Varying an antibody Fv against the antitoxin VapB2

The target is VapB2, an antitoxin from Mycobacterium tuberculosis. The binding site covers the end of one helix, a short loop and the helix that follows.

Target sequence: MSDVLIRDIPDDVLASLDAIAARLGLSRTEYIRRRLAQDAQTARVTVTAADLRRLRGAVAGLGDPELMRQAWR

Starting Fv, with its heavy and light variable domains: VH: QVQLVQSGAEVKKPGASVKVSCKASGYTFTDALMHWVRQAPGQGLEWIGYILIKRGLTYYNQKFKNRVTMTRDTSTSTAYMELSRLRSEDTAVYYCARYKIPTDSPITMDIIWGQGTTLTVSS VL: DIQMTQSPSSLSASVGDRVTITCKASQSVYFILFNFLNWYQQKPGKAPKLLIYAASNLQSGVPSRFSGSGSGTDFTLTISPVQAEDFATYYCQQNVDDPITFGAGTKLELK

Here is the predicted structure of the unmutated complex.
Amino acid sequence: MSDVLIRDIPDDVLASLDAIAARLGLSRTEYIRRRLAQDAQTARVTVTAADLRRLRGAVAGLGDPELMRQAWR
Amino acid sequence: QVQLVQSGAEVKKPGASVKVSCKASGYTFTDALMHWVRQAPGQGLEWIGYILIKRGLTYYNQKFKNRVTMTRDTSTSTAYMELSRLRSEDTAVYYCARYKIPTDSPITMDIIWGQGTTLTVSS
Amino acid sequence: DIQMTQSPSSLSASVGDRVTITCKASQSVYFILFNFLNWYQQKPGKAPKLLIYAASNLQSGVPSRFSGSGSGTDFTLTISPVQAEDFATYYCQQNVDDPITFGAGTKLELK
């Protein structure tokens, strides 16, 4: 686990993040952590249309609708 | 004893304004969102908006944006909701609800409700 | 805006029954690994009471006969077994996006 210090964030941006996090039932830190994790995870997965067509053929019968939906993106 | 005590019932004519108060006790007033929710007679719940108490930052349901103002007074631990240009459709019970701002993970929802304030708008 | 559709609008049950109430969101309420869907109980003349948050988390002090399930757009509140104090109106509510929206409610009545 590492800590990161980010300086010079506008006060209104921080207040908006606090309000969003609290609406969700999360602390500011937990909200930011999860957003960073989601962004990092999204950046690791890149597929092409050709990969999606090939994947559909290869995984026929797997029965994982979420995998097929993500493959179409 | 975490508690929200709202101001008393109001009777108003169309076109007037109302200001409902919600006095908090038993917790750190600034570490919260204050939501306002209303319920018309025999109807469901309708979210009006919330205020981040520490900064006074407000978020209104677009339906009410031009008619609602939410404020707070940190010296008296009191939140306010003002609704202007009242119509008969604004007849409802108005609730304040405190959402505690979480300080640690994981997800939590710590909500305390006021007793409600009845508003009647009639000619 | 995310519309929340509850079903049924009312139902009758006896003490001891198992009841199921459904809630559909017009858009997914899944975000950052949570389903931001809550369940409230309301009795006449009283403020709502939070029962379930984030689809399936039982609020402190709420009896374990209440449970929530579902993901994305389709959610269920289950009460089993129904007790005399459970006759009330139940609301689902999403908090994933502004404006926060509620379902129209489901009234649970004694048969």

Numbering is sequential along each chain. Antibody residues are marked heavy or light, and all others belong to the target. The first helix presents Ala15, Ala19, Ala22, Arg23 and Leu24, the loop runs from Gly25 to Ser27, and the next helix carries Tyr31, Arg34, Arg35 and Gln38.

Nothing here has been assayed; all structures and effects on binding are a model's predictions. Each mutant is made from the best design so far, called the template, and compared with it.

1. Heavy D104G/light N95I is predicted to strengthen binding and becomes the template. In CDR-L3, light Ile95 gives up the asparagine's hydrogen bond to the Arg23 backbone, but keeps its own backbone bond to that residue and adds packing against Leu24. Heavy position 104, in CDR-H3, only grazes Ser27 either way. A nonpolar neighbor plausibly suits Leu24, though either edit could be responsible.

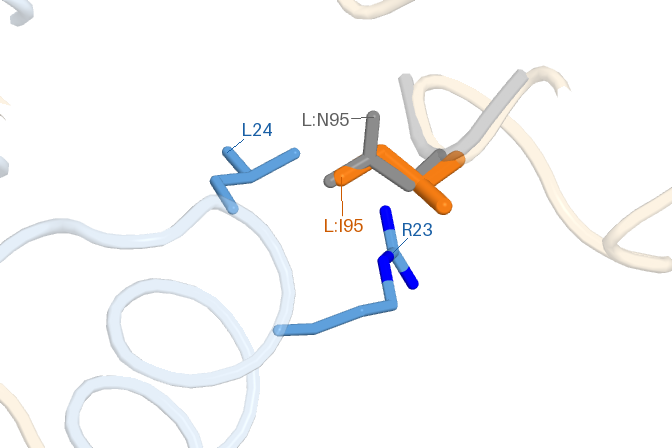
Light N95I beside target Arg23 and Leu24, with the old binder laid onto the new pose, the old side chain gray, the new one orange and target residues blue. Dashes in these pictures mark polar contacts in a single prediction; a bond that most other predictions lack is treated as absent in the text.

2. Heavy P106E/T108I leaves computed binding about level, so the template stays. Heavy Glu106, like the proline, lies at the fringe of the interface. Heavy position 108 still bonds to Gly25 backbone to backbone, which may explain why isoleucine can stand in for threonine.

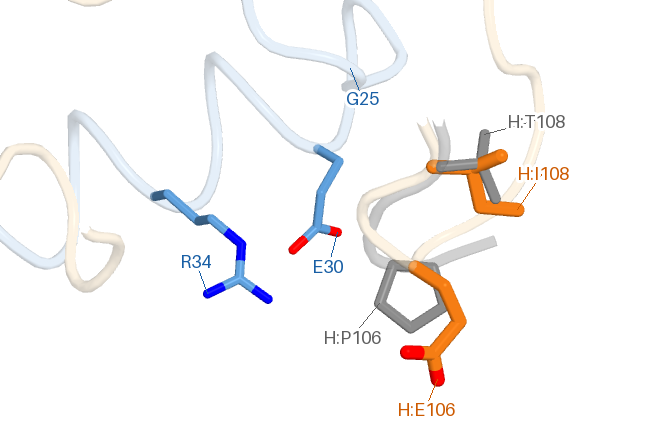
Heavy P106E/T108I with target Gly25, Glu30 and Arg34.

3. Heavy I101Q/T108N scores far below the template and is dropped. Beforehand, heavy Ile101 only brushes Ala22, and heavy Thr108 bonds to Gly25 through its backbone. The mutant cannot be placed reliably on the target, so its contacts offer no explanation. Losing both beta-branched side chains may upset the shape of CDR-H3.

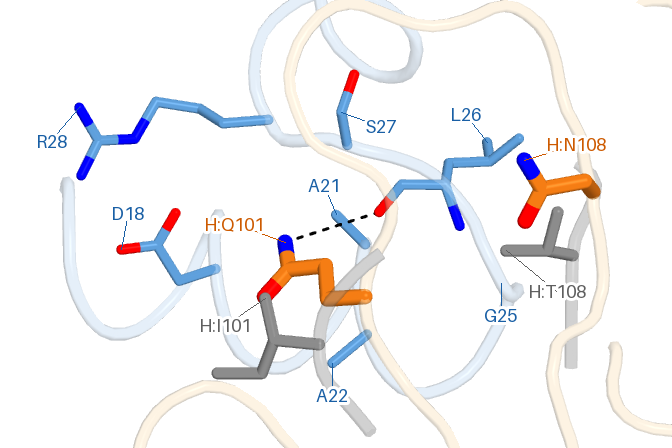
Heavy I101Q/T108N near target Ala22, Gly25, Leu26 and Ser27.

4. With light I32L/F34L, computed binding goes up sharply, and both CDR-L1 edits are kept. Light Leu32 retains the packing against Tyr31, Arg34, Arg35 and Gln38, and its backbone gains a hydrogen bond to Arg34. Light Leu34 stays on Arg34 but loses Leu26, while light Phe31 loses Arg35. Together the leucines may seat the loop better against this helix.

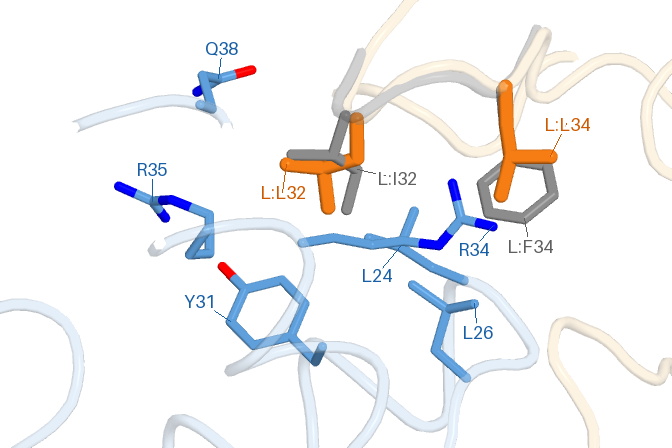
Light I32L/F34L with target Leu26, Tyr31, Arg34, Arg35 and Gln38.

5. Heavy Y99Q is predicted to be helpful and joins the template. The tyrosine in CDR-H3 hardly meets Ala22 and Arg23, whereas glutamine hydrogen-bonds to the backbone of both and rests against Arg23. Carbonyls at the end of a helix often lack partners, so an amide donor probably fits well here. As the only edit, it earns the credit.

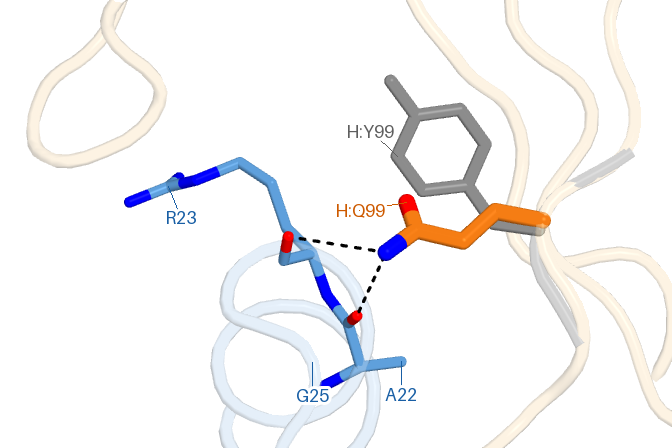
Heavy Y99Q beside target Ala22, Arg23 and Gly25.

6. Heavy I107P/light L33G/light D98V scores about even with the template and is not kept. Heavy Pro107 holds on to Leu26 but not Gly25, and light position 33 remains at the margin near Arg34. Light Val98 trades a salt bridge with Arg23 for packing, which suggests that this charge pair is replaceable.

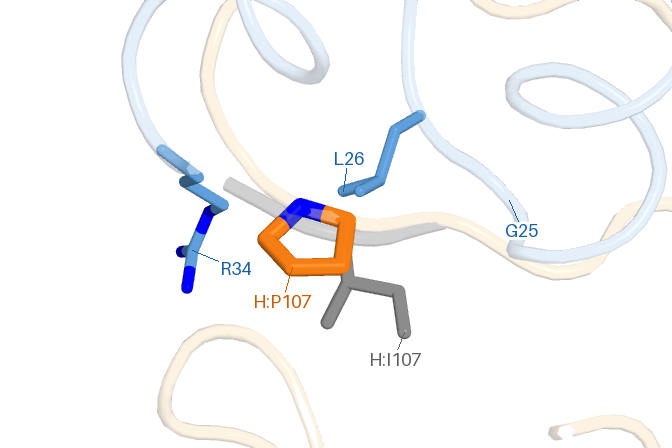
Heavy I107P with target Gly25, Leu26 and Arg34, the old binder laid onto the new pose.

7. Heavy S105P is predicted to be harmless but no help, and the template stands. Serine and proline both just skim Glu30, so this CDR-H3 side chain probably contributes little. New hydrogen bonds elsewhere, including one from heavy Tyr50 to Arg23, bring no net gain.

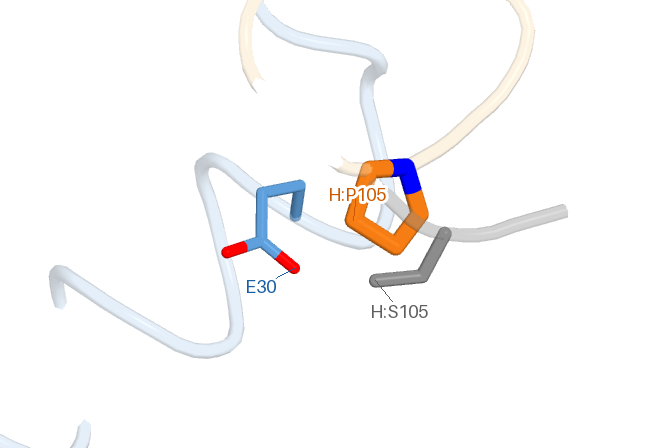
Heavy S105P near target Glu30.

8. Heavy R55Y/light L33G/light D98E is expected to be a stronger binder and takes over as the template. In CDR-H2, heavy Tyr55 lies against Ala15, which the arginine scarcely reaches. Light Glu98 keeps the salt bridge to Arg23 and, being longer, also packs along it, while light Gly33 stays peripheral. Either new contact could help, but their effects are not separated.

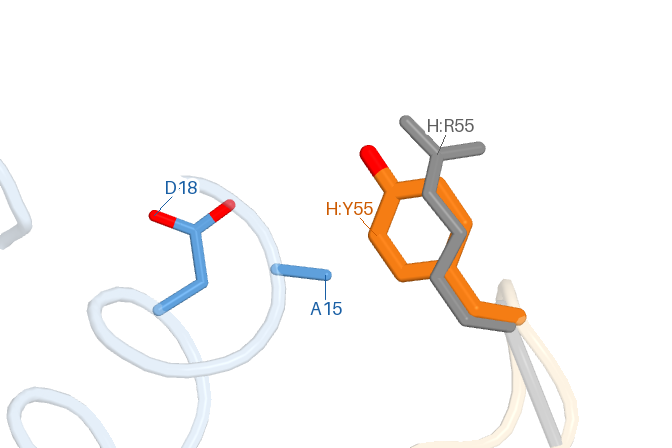
Heavy R55Y with target Ala15 and Asp18.

9. Light F31A/I95F is predicted to weaken binding slightly and is set aside. Light position 31 leaves Leu24 and instead meets Trp72 and Arg73 at the target's C-terminus. Light Phe95 makes the same contacts as isoleucine, while heavy Gln99 stops packing against Arg23. Reduced cover over Leu24 or crowding by the new ring might account for the dip.

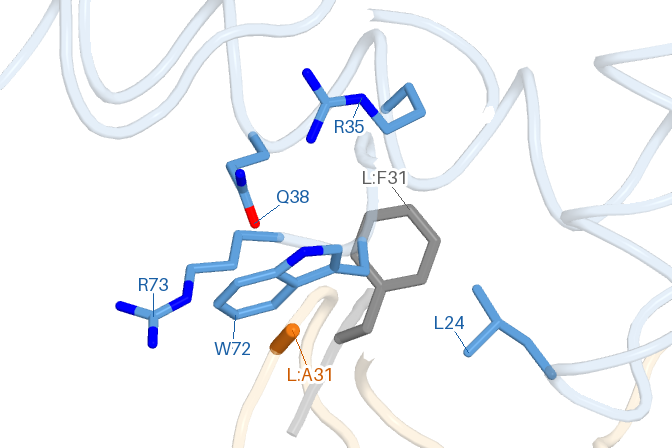
Light F31A with target Leu24, Arg35, Gln38, Trp72 and Arg73.

10. For heavy Y59H/heavy T103S/light E98D, computed binding goes down a little, so the template is unchanged. Heavy His59, in CDR-H2, loses the tyrosine's contact with Ala19, and light Asp98 no longer holds Arg23 steadily. Heavy position 103 stays at the edge of Ser27. Shorter reach at heavy 59 or light 98 is a plausible cause.

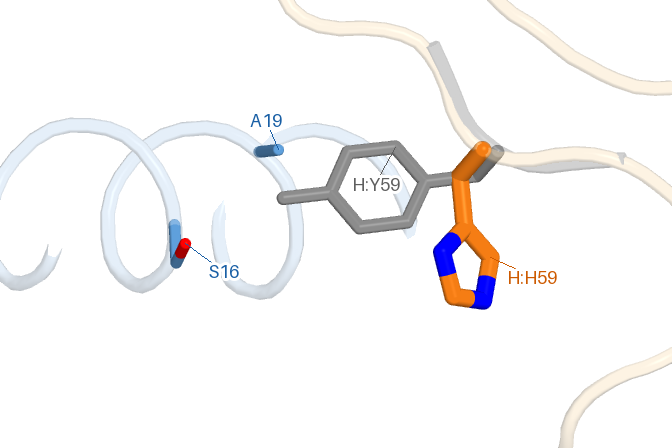
Heavy Y59H beside target Ser16 and Ala19.

11. Heavy I107Y/light G33F makes little difference to predicted binding and is not carried forward. Heavy Tyr107 keeps the loop contacts, adds packing against Leu24 and hydrogen-bonds to its backbone, while light Phe33 reaches Ala37 and Gln38. However, heavy Thr108 loses its backbone bond to Gly25, and heavy Gln99 its packing against Arg23. The gains and losses may cancel.

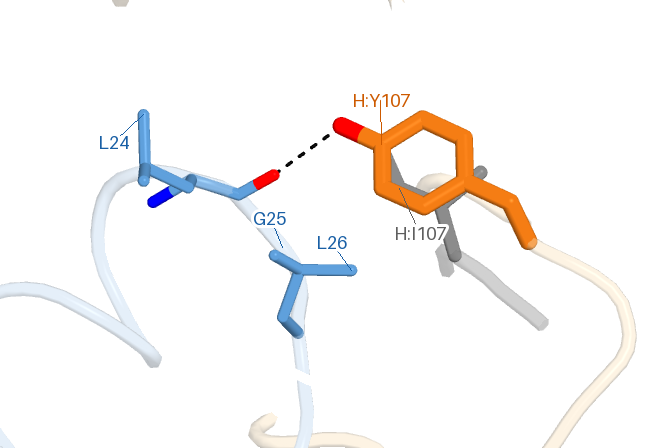
Heavy I107Y with target Leu24, Gly25 and Leu26.

12. Light F31D scores on a par with the template, which stays. The ring's contact with Leu24 gives way to a salt bridge with Arg35 and a hydrogen bond to Gln38. This position sits between nonpolar and polar surfaces and seems able to use either.

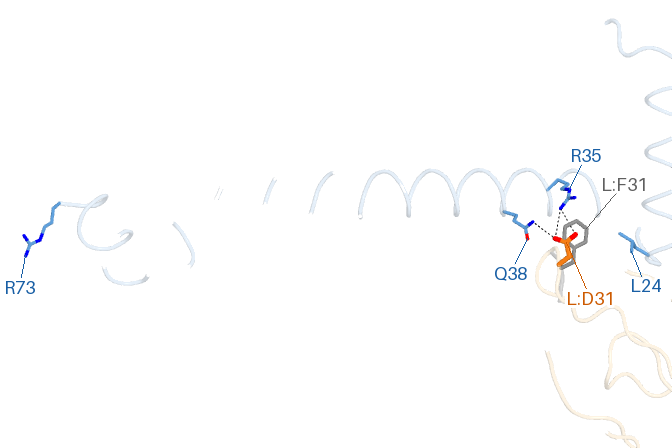
Light F31D with target Leu24, Arg35, Gln38 and Arg73.

13. Heavy P106E/light E98V is predicted to be roughly neutral, and neither edit is kept. Heavy position 106 goes from no stable contact to grazing Gly25. Light Val98 loses the salt bridge but still lies against Arg23, and now meets Gly57 and Ala58. As in mutant 6, packing may make up for the missing charge.

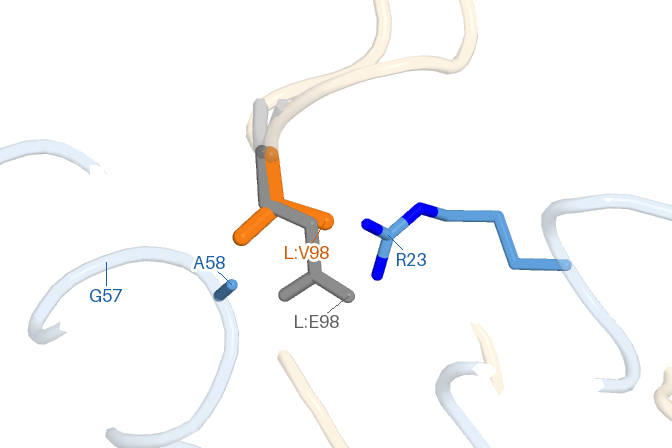
Light E98V with target Arg23, Gly57 and Ala58, the old binder laid onto the new pose.

14. Heavy Q99D/light Q27Y is expected to be a weaker binder and is discarded. Heavy Asp99 loses the hydrogen bonds to the Ala22 and Arg23 backbone, along with the packing against Arg23. Aspartate is shorter than glutamine and, when charged, cannot donate to a carbonyl. That makes it the likelier cause, since light Tyr27 gives up only a glancing touch on Arg69.

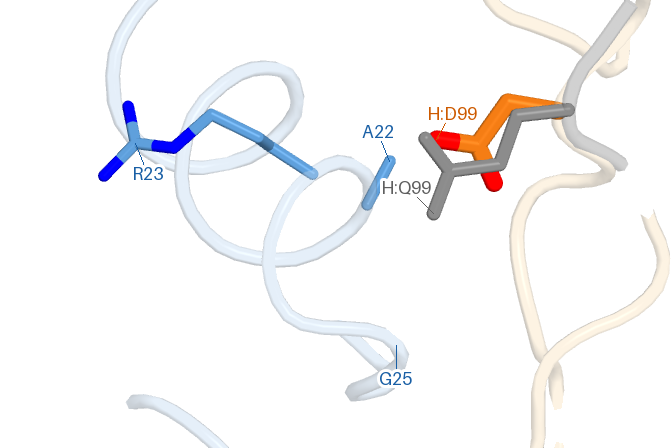
Heavy Q99D beside target Ala22, Arg23 and Gly25.

15. With heavy P102S, computed binding holds steady, and the template keeps its proline. That CDR-H3 ring rests on Ala22, Gly25 and Leu26, whereas serine packs only against Leu26 and hydrogen-bonds to the Gly25 backbone. The polar contact appears to offset the lost packing.

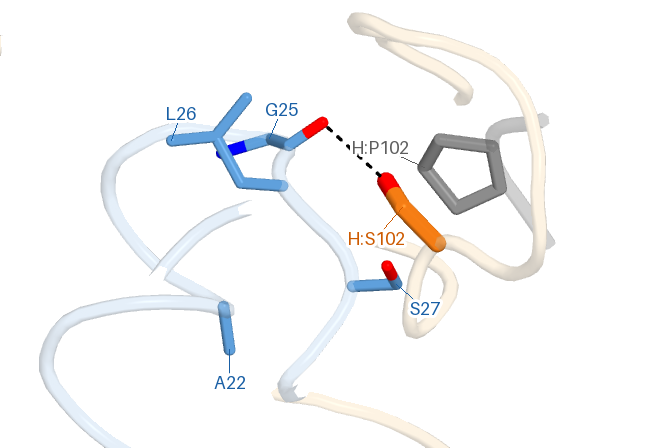
Heavy P102S with target Ala22, Gly25, Leu26 and Ser27.

16. Heavy Q99T/light F36A is predicted to weaken binding greatly and is dropped. Heavy Thr99 loses the bonds to the Ala22 and Arg23 backbone, probably because it is too short. In CDR-L1, light Ala36 hardly reaches Leu24, which the phenylalanine covers, and nearby light Leu34 slips off Arg34. Both edits remove contacts at the helix end, so neither can be blamed alone.

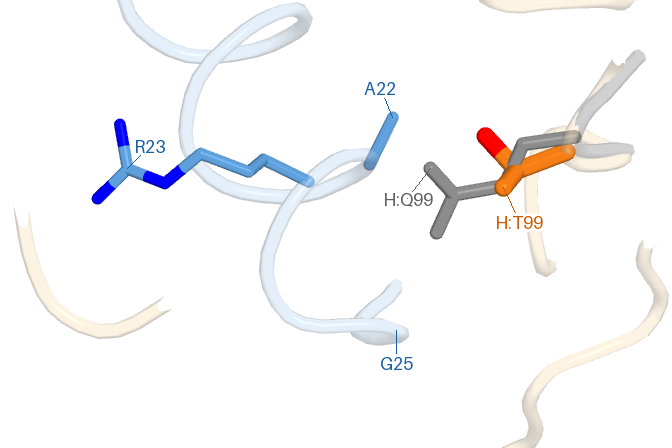
Heavy Q99T beside target Ala22, Arg23 and Gly25.

The best design overall is mutant 8, which carries heavy R55Y/Y99Q/D104G and light I32L/L33G/F34L/N95I/D98E. It scores far above the starting Fv, and its interface is predicted with confidence.

Final sequence: VH: QVQLVQSGAEVKKPGASVKVSCKASGYTFTDALMHWVRQAPGQGLEWIGYILIKYGLTYYNQKFKNRVTMTRDTSTSTAYMELSRLRSEDTAVYYCARQKIPTGSPITMDIIWGQGTTLTVSS VL: DIQMTQSPSSLSASVGDRVTITCKASQSVYFLGLNFLNWYQQKPGKAPKLLIYAASNLQSGVPSRFSGSGSGTDFTLTISPVQAEDFATYYCQQIVDEPITFGAGTKLELK

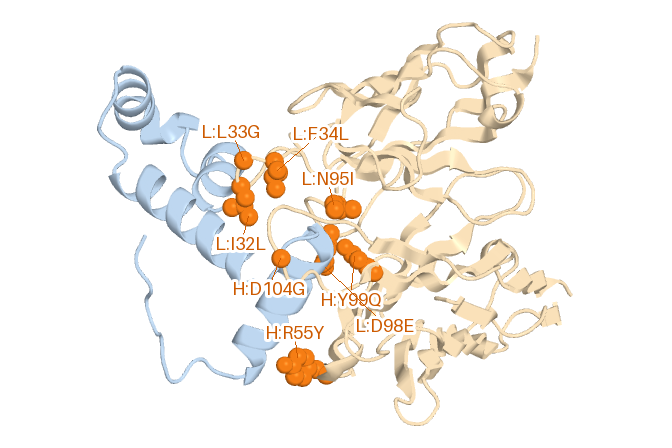
The whole final complex, with the target pale blue, the binder pale orange and side chains that differ from the start as orange spheres.

Against VapB2, the predictions favor a binder that encloses the helix end from Ala22 to Leu24. The clearest single preference is glutamine at heavy 99, a neutral donor that reaches the target's backbone. Light Ile95 and light Phe36 provide nonpolar cover for Leu24. Arg23 is held by the backbone of light 95 and 96, with heavy Tyr50 and light Ile100 alongside, and light 98 can meet it with glutamate or, apparently as well, valine.

On the following helix, the predictions favor the leucine pair at light 32 and 34. Over Ala15 and Ala19, the best design places tyrosines at heavy 55 and 59 and leucines at heavy 52 and 57. The target's loop is held by packing from heavy 102 and 107, both tolerant of substitution, and by the backbone of heavy 108.

The changes to avoid, each seen only in combination, are short or acidic side chains at heavy 99, removal of the ring at light 36, and amides at both heavy 101 and 108. Extra contacts at the rim do not by themselves raise predicted binding.